A nanobody against the molybdopterin synthase sulfur carrier subunit

A lysine in a surface loop is the landmark of this site on the molybdopterin synthase sulfur carrier subunit from Planctomycetaceae. Its loop runs through a glycine and two alanines into a strand, and nearby lies a short helix ending in a glutamate and a methionine. The binder is a nanobody of 119 residues, numbered sequentially along the chain rather than by an antibody scheme. All structures here are computed, so every effect on binding is a prediction and not a measurement.

Target sequence: MPRLFIPPLLKPYCKGAAEAVVEGTTVREAVESLDEMYPGVKERLCPEGTLRAGLAVTVDQNVTPRGLSEKVTPESEIHFLPAIGGG

Starting nanobody: QVKLQESGGGLVQPGGSLRLSCASSVPLSSLSYMGWYRQAPGKQRELVAGIDDDGRTLYADSVKGRFTISRDDAKNTVFLQMNSLTTEDTAVYYCNAVTDVDGVLGLYWGQGTQVTVSS

Modelled complex:
Amino acid sequence: MPRLFIPPLLKPYCKGAAEAVVEGTTVREAVESLDEMYPGVKERLCPEGTLRAGLAVTVDQNVTPRGLSEKVTPESEIHFLPAIGGG
Amino acid sequence: QVKLQESGGGLVQPGGSLRLSCASSVPLSSLSYMGWYRQAPGKQRELVAGIDDDGRTLYADSVKGRFTISRDDAKNTVFLQMNSLTTEDTAVYYCNAVTDVDGVLGLYWGQGTQVTVSS
């Protein structure tokens, strides 16, 4: 099961948890799995279905232009980081 | 390792009631959250109700006032009382539970129980 690392902006809504063992084969599905643990966190991370402005997603330390559509495996580590360089 | 087993599903007429049960293999005090979700044919799984370790509850708008989630720590069981059922409540109902071990969240699901609302 992939690991999703909870970004600081979400920690107050996840009772301070640092990471979650999630389900899914894409970043989007992994975020949906986190939302099944703490309902509401998906909308905070992905308002109106798209990744929050100013964030980038990495899968196994690689920034991906596919964002939420990026594929993940059971060994994947997913992070959300401030977007640098304006795109 | 958390195992969850749902029961109480079945066939009921519109306007009727059912009570679903979700038995946990571990004490409920070791879980940070338990919830009920449902999935109708051709639809995505959706939240129905949840209860956390502080006893705070939440409900989907479509079930507020009709459904009640509760917990019985002595029986390691969470319940979903469903009243005033309509055909739109027909779905497989899944229980889930969340663990928090040193800040690492884990999610566990039951196998589901079928609820069919039909005349």
């Amino acid at each position: 099961m992939p690991r999703l690392f909870i970004p600081p902006l979400l920690k107050p809504y996840c009772k301070g948890a640092a990471e979650a063992v999630v389900e899914g084969t894409t970043v989007r599905e992994a975020v949906e799995s986190l939302d099944e643990m703490y309902p509401g966190v998906k909308e905070r991370l992905c308002p109106e279905g798209t990744l929050r402005a100013g964030l980038a997603v990495t899968v196994d330390q690689n920034v991906t232009p596919r964002g939420l559509s990026e594929k993940v495996t059971p060994e994947s580590e997913i992070h959300f980081l401030p977007a640098i360089g304006g795109g | 390792q958390v195992k969850l087993q749902e029961s109480g599903g079945g066939l009921v007429q519109p306007g009727g009631s059912l009570r679903l049960s979700c038995a946990s293999s571990v004490p409920l005090s070791s879980l940070s959250y338990m919830g009920w979700y449902r999935q109708a044919p051709g639809k995505q799984r959706e939240l129905v109700a949840g209860i956390d370790d502080d006893g705070r509850t939440l409900y989907a708008d479509s079930v507020k006032g009709r459904f009640t989630i509760s917990r019985d720590d002595a029986k390691n069981t969470v319940f979903l009382q469903m009243n005033s059922l309509t055909t739109e409540d027909t779905a497989v109902y899944y229980c889930n539970a969340v663990t928090d071990v040193d800040g690492v969240l884990g999610l566990y699901w039951g196998q589901g129980t079928q609820v069919t609302v039909s005349s």

Each mutant is built on the best design so far, the template, and compared with it. The first template is the starting nanobody, which the modelling cannot place on the target with any confidence.

1. Think of V104R as a predicted downgrade to binding. It replaces a small branched side chain in the binder's CDR3 with a long, positively charged one. Neither the valine nor the arginine version settles into a reliable position on the target, so there are no contacts to explain the loss. Val104 stays.

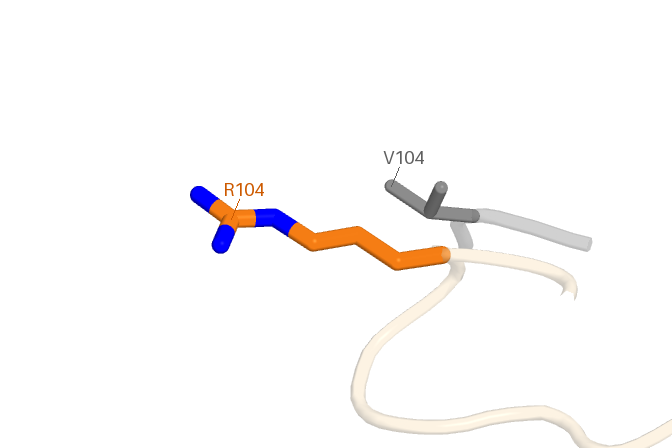
V104R with the old binder laid onto the new pose and no target residue near enough to draw; in the close-ups, old side chains are gray, new ones orange and target residues blue. These views use one predicted model apiece and draw its polar contacts as dashes; the text follows the consensus of the predictions, so the two can differ.

2. In silico, V104F should lower affinity for the target. Phenylalanine keeps this CDR3 position hydrophobic while adding a broad ring, but the complex remains undefined. All we can say is that extra bulk here, charged or aromatic, does not help the starting design find a site.

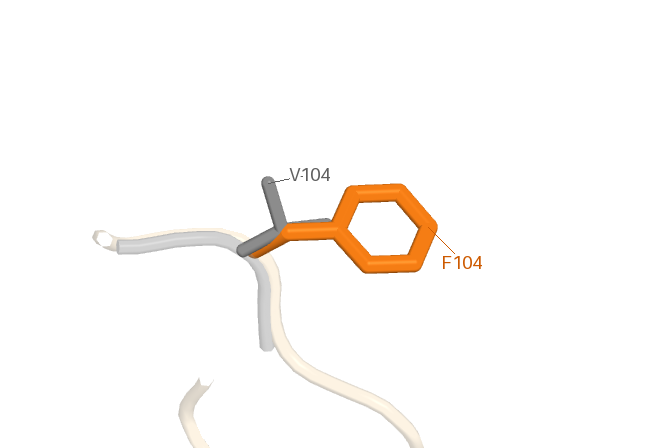
V104F with the old binder laid onto the new pose, and no target residue within drawing range.

3. With D54Y, predicted binding deteriorates relative to the template. The mutation takes a carboxylate out of a run of three aspartates in the binder's CDR2 and puts an aromatic ring in its place. The docking is uncertain both before and after, so I cannot tie the result to a particular interaction. We keep Asp54.

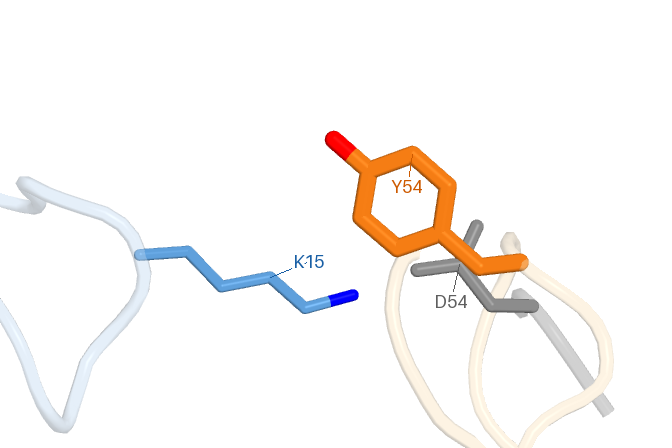
D54Y shown with the target's Lys15.

4. Let's talk about D53Q, which is predicted to hurt binding. The middle aspartate of the same CDR2 run becomes a longer, neutral amide that can still make hydrogen bonds. Again no dependable complex emerges. Together with the previous mutant, this hints that the loop's negative charge is useful, though it is only a hint.

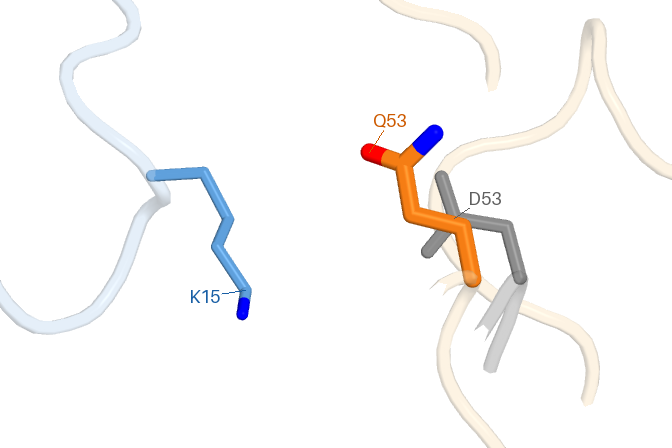
D53Q shown with the target's Lys15.

5. Count D53S with L105F as a downgrade in predicted binding. The binder's CDR2 loses an acid to a small hydroxyl side chain, while a CDR3 leucine grows into a ring. The nanobody still has no trustworthy placement, and we cannot divide the blame between the two mutations. Neither is kept.

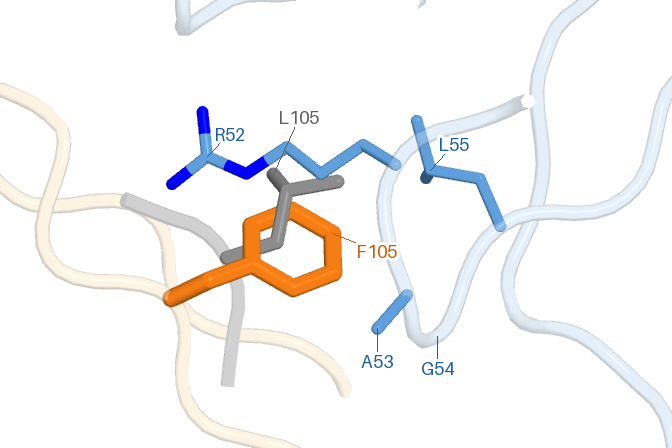
L105F with the old binder laid onto the new pose, beside target residues Arg52, Ala53, Gly54 and Leu55.

6. By computation, G106N with L107T should weaken binding. Both lie in the binder's CDR3 and make it more polar, and the first also takes away some of the backbone freedom of glycine. With no settled complex for either template or mutant, contacts offer no explanation. The starting sequence remains the template.

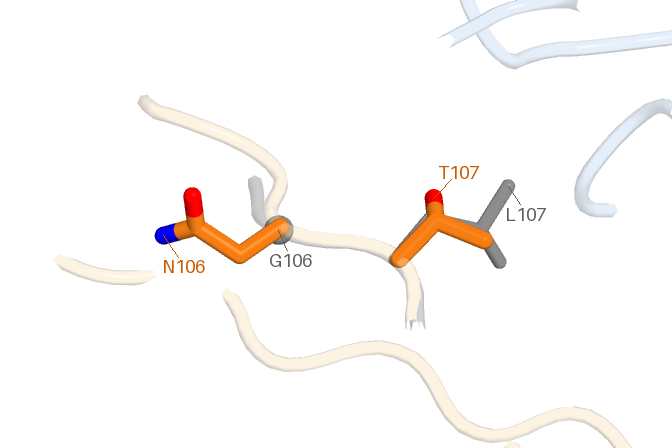
G106N and L107T with the old binder laid onto the new pose, where no target residue is close enough to appear.

7. For Y33I, predicted binding improves greatly over the template, and the nanobody now takes up a well-defined position. Yet Ile33, in the binder's CDR1, only grazes the target's Met37, which seems too little to account for the gain. My inference is that the larger tyrosine obstructed the approach, and that a compact hydrophobic residue lets the other loops reach their partners. In this complex the binder's CDR3 lies along the target's strand, and CDR2 faces the target's Lys15. Y33I becomes the template.

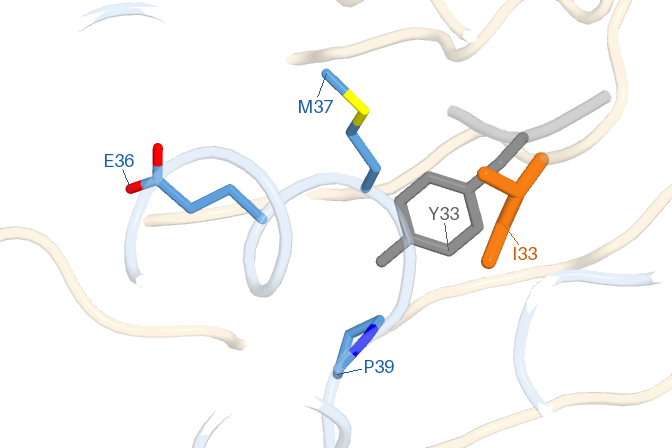
Y33I shown with target residues Glu36, Met37 and Pro39.

8. Now take R56G with L58I, which together leave predicted binding about where it was. The binder's Arg56 in CDR2 sits close to the target's Lys15, positive against positive; glycine removes that pairing and makes no lasting contact of its own. At binder position 58, isoleucine rests on the target's Pro39 just as leucine does. Either the repulsion costs little or its relief is offset, perhaps by a floppier loop. The template is unchanged.

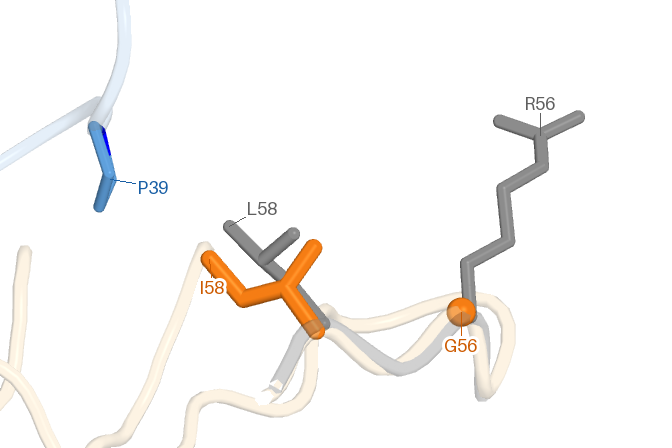
R56G and L58I shown with the target's Pro39.

9. Think of L105I as a severe downgrade to predicted binding. In the template, the binder's Leu105 nestles among the target's Ala17, Ala20, Met37 and Tyr38, while its backbone hydrogen-bonds to the backbone of target Glu19 and Val21. With isoleucine, the modelling no longer finds a reliable complex. The two side chains are isomers, so shape is the likely issue: isoleucine branches right beside the backbone, whereas leucine carries its fork farther out, where it can fill the hollow between strand and helix. Leu105 stays.

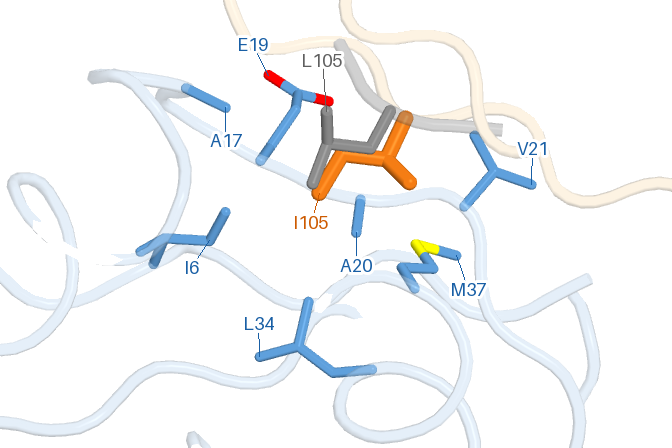
L105I laid onto the template's pose, among target residues including Ile6, Ala17, Ala20 and Met37.

10. In silico, D52Y with G103N should lower affinity sharply. The binder's Asp52 forms a salt bridge with the target's Lys15, and its Gly103 pairs backbone to backbone with target Ala18 and Glu19. The double mutant loses its defined position altogether. Tyrosine cannot replace the charge pair, which makes it a natural suspect, but the asparagine may contribute too. Both are dropped.

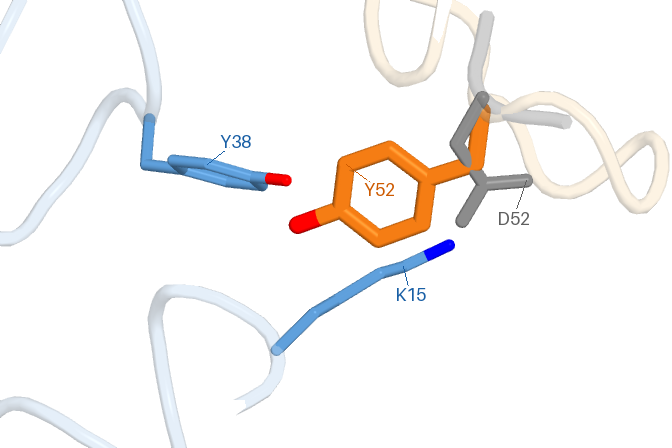
D52Y laid onto the template's pose, with target residues Lys15 and Tyr38.

11. With L58I and G103R, predicted binding improves on the template. The binder's Ile58 covers the target's Pro39 as leucine did. Arg103 in CDR3 preserves the backbone pairing with target Ala18 and Glu19, and adds packing on Ala17 and Ala18 and a hydrogen bond to the backbone of Gly16. It also comes near the target's Lys11, a like charge that is apparently tolerable. The new contacts point toward the arginine, although neither mutation is tested alone. Both pass into the template.

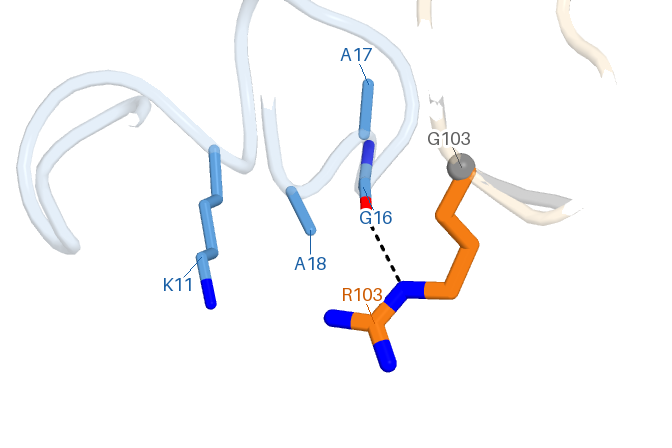
G103R shown with target residues Lys11, Gly16, Ala17 and Ala18.

12. Consider D54N with L105V, which is predicted to hurt binding badly. The binder's Asp54 is another salt-bridge partner of the target's Lys15, and asparagine keeps its shape without its charge. Valine at binder position 105 is shorter than leucine and, like isoleucine, branches next to the backbone. The complex is no longer well defined. Either mutation could be responsible, since one disturbs the charge pairing and the other the hydrophobic contact around target Met37 and Tyr38. Neither is retained.

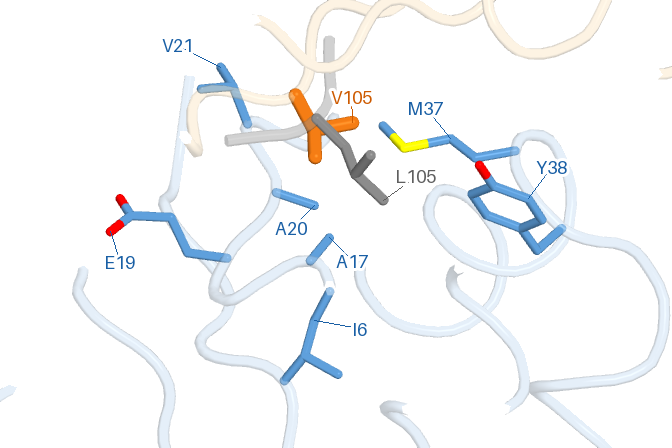
L105V laid onto the template's pose, among target residues including Ala17, Ala20, Met37 and Tyr38.

13. Read R103Y as a major downgrade in computed binding. The binder's Tyr103 keeps the backbone pairing with target Ala18 and Glu19 and still leans on Ala17, but the packing on Ala18 and the hydrogen bond to Gly16 disappear, and the nanobody shifts on the target. Escaping the like charge of target Lys11 does not compensate. A rigid ring probably follows this loop less well than a slender, flexible arginine, so we keep Arg103.

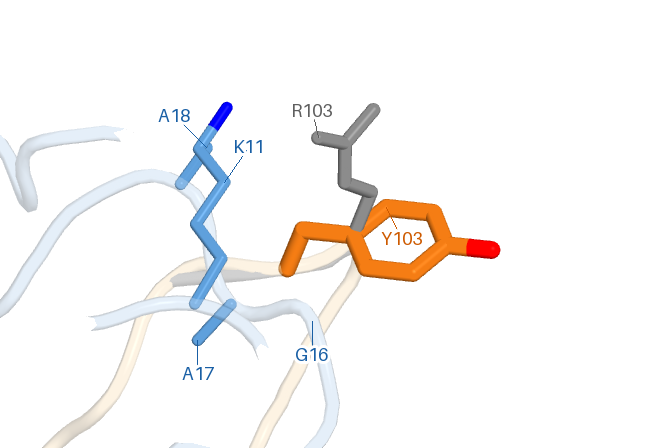
R103Y shown with target residues Lys11, Gly16, Ala17 and Ala18.

14. According to the models, L107Y should reduce affinity steeply. The binder's Leu107, in CDR3, lies against Glu36 and Met37 at the end of the target's helix. With tyrosine there, the nanobody cannot be placed with confidence. I suspect the space suits a medium aliphatic side chain and cannot take a longer ring with a polar tip. Leu107 stays.

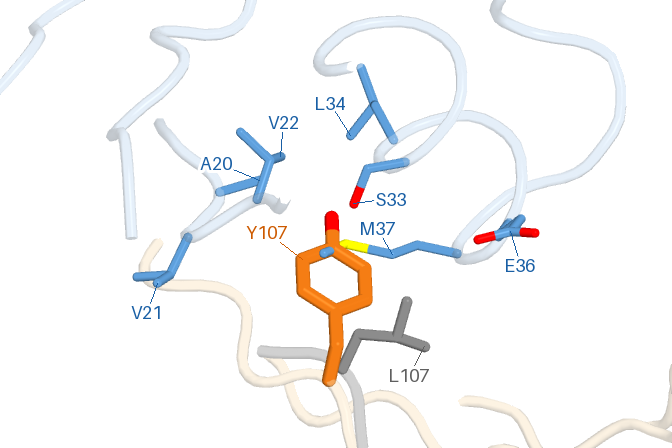
L107Y laid onto the template's pose, with target residues including Val21, Ser33, Glu36 and Met37.

15. For D52I with R103Y, predicted binding falls far below that of the template, and the defined complex is lost. Isoleucine removes the salt bridge from the binder's Asp52 to the target's Lys15, while tyrosine removes the arginine that lies along target Gly16 to Ala18. R103Y alone is already very damaging, so the cost of D52I is hard to judge. The single mutant does still dock, however, which suggests that Asp52 helps hold the nanobody in place. We keep neither mutation.

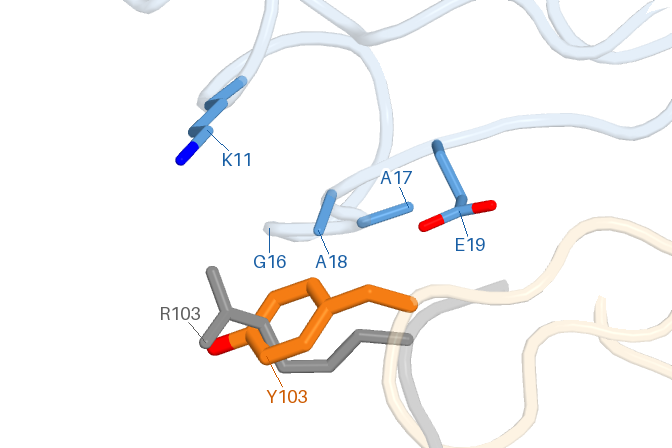
R103Y laid onto the template's pose, with target Lys11 and the stretch from Gly16 to Glu19.

16. Let's turn to G106H, which is predicted to help binding. The binder's Gly106 only brushes the target's Met37, whereas histidine puts a ring against Val21 on the target's strand. Farther away, the binder's Asp52 now packs against target Lys15 as well as pairing with its charge. The likely benefit is that a side chain covers hydrophobic surface that glycine left unused, perhaps with a slight settling of the whole interface. G106H joins the template.

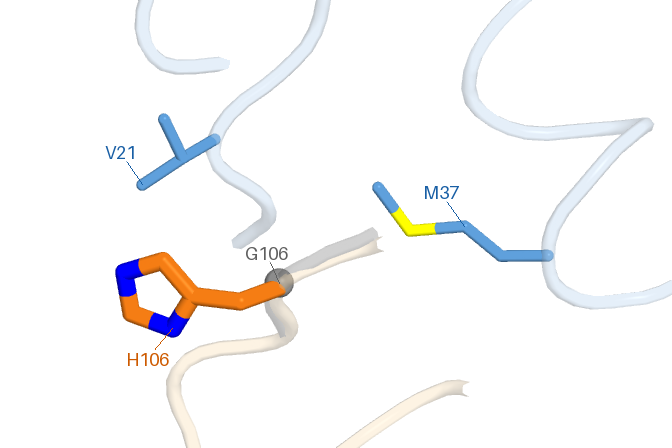
G106H shown with target residues Val21 and Met37.

17. Think of R103L as a large predicted loss of binding. In the current template, the binder's Arg103 packs on target Ala17 and Ala18 and pairs with the backbone of Ala18 and Glu19; its hydrogen bond to Gly16 is no longer evident. Leucine makes all the same contacts, so they do not explain the drop. Arginine's length or charge may matter in a way they miss, which would also fit the tyrosine result. Arg103 stays.

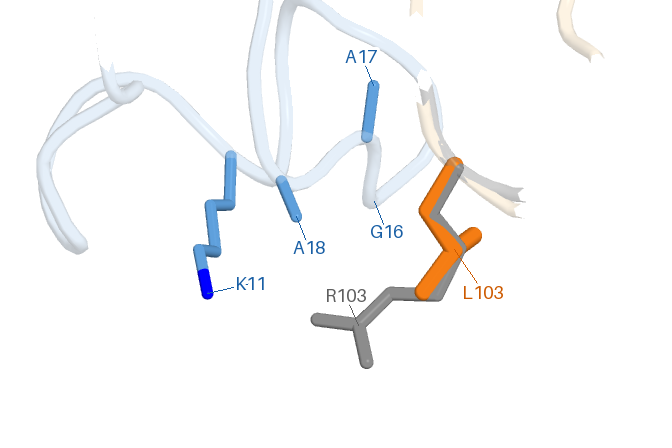
R103L shown with target residues Lys11, Gly16, Ala17 and Ala18.

18. In silico, V104H should lower affinity substantially. The binder's Val104 packs against the target's Glu19, whereas histidine holds no persistent contact and the nanobody moves. Valine favors an extended backbone, and it sits between the two binder residues that hydrogen-bond to the target's strand, so it may help keep them aligned. That would be consistent with the poorer showing of arginine and phenylalanine here, although those mutants lack a defined complex. We keep Val104.

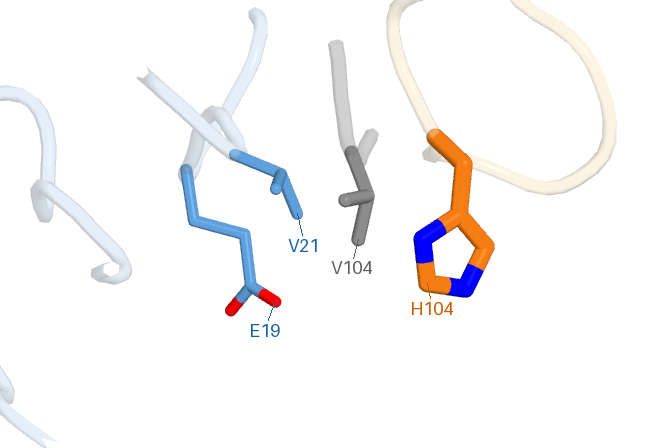
V104H shown with target residues Glu19 and Val21.

19. With L105M, predicted binding deteriorates markedly relative to the template. The binder's Met105 retains the backbone hydrogen bonds to target Glu19 and Val21 and the packing on Ala17, Ala20, Met37 and Tyr38, and it even reaches Ile6 and Cys14. The contacts alone therefore do not account for the loss. A longer, more flexible chain may touch more residues while fitting less snugly. Taken with the isoleucine result, this suggests the hollow is particular about leucine's shape, and the mutation is not kept.

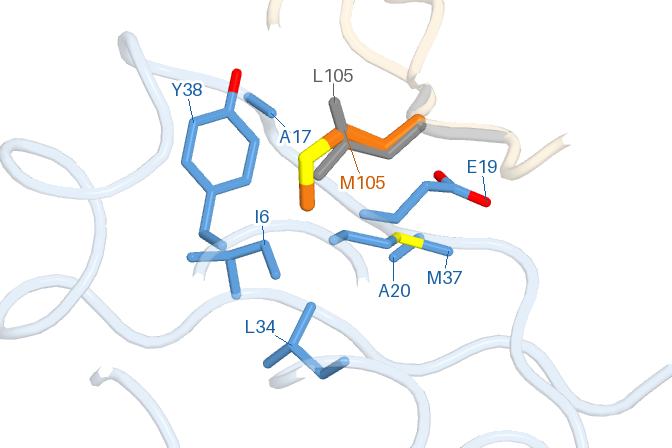
L105M among target residues including Ile6, Ala17, Ala20, Met37 and Tyr38.

The best design overall is mutant 16, carrying Y33I, L58I, G103R and G106H. Its predicted binding is far better than that of the starting nanobody, and its interface is modelled with confidence.

Final nanobody: QVKLQESGGGLVQPGGSLRLSCASSVPLSSLSIMGWYRQAPGKQRELVAGIDDDGRTIYADSVKGRFTISRDDAKNTVFLQMNSLTTEDTAVYYCNAVTDVDRVLHLYWGQGTQVTVSS

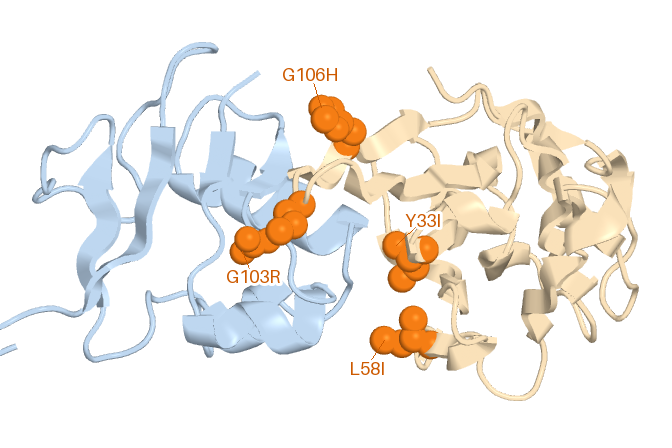
The whole final complex, with the target in pale blue, the binder in pale orange and the side chains that differ from the start as orange spheres.

What the predictions favor on this target is, first, a CDR3 that runs along the exposed strand, with the backbone of binder residues 103 and 105 hydrogen-bonded to target Ala18, Glu19 and Val21. Leucine at 105 fills the hollow between that strand and the helix. Around it, the preferred binder side chains are a long, flexible arginine at 103, a small valine at 104, histidine at 106 to cover target Val21, and leucine at 107 against the helix.

The target's Lys15 calls for negative charge, supplied by the binder's Asp52, Asp53 and Asp54, with the neighboring Arg56 tolerated. Binder position 33 does best with a compact isoleucine, which packs on target Tyr38 in the final complex, and either leucine or isoleucine at 58 covers target Pro39. Untested binder residues complete the modelled interface: Arg45 forms a salt bridge with target Glu36, Tyr37 and Asn96 hydrogen-bond to its backbone, and Trp109 packs against it, while Val98 meets target Met37 and Leu47 meets Pro39.

The predictions argue against tyrosine at binder positions 33, 103 and 107, leucine at 103, larger residues at 104, and even close relatives of leucine at 105. Every mutant that removes a CDR2 aspartate also fares worse, although each either carries a second mutation or starts from an undefined complex. Throughout, a side chain's fit appears to matter more than how many target residues it touches.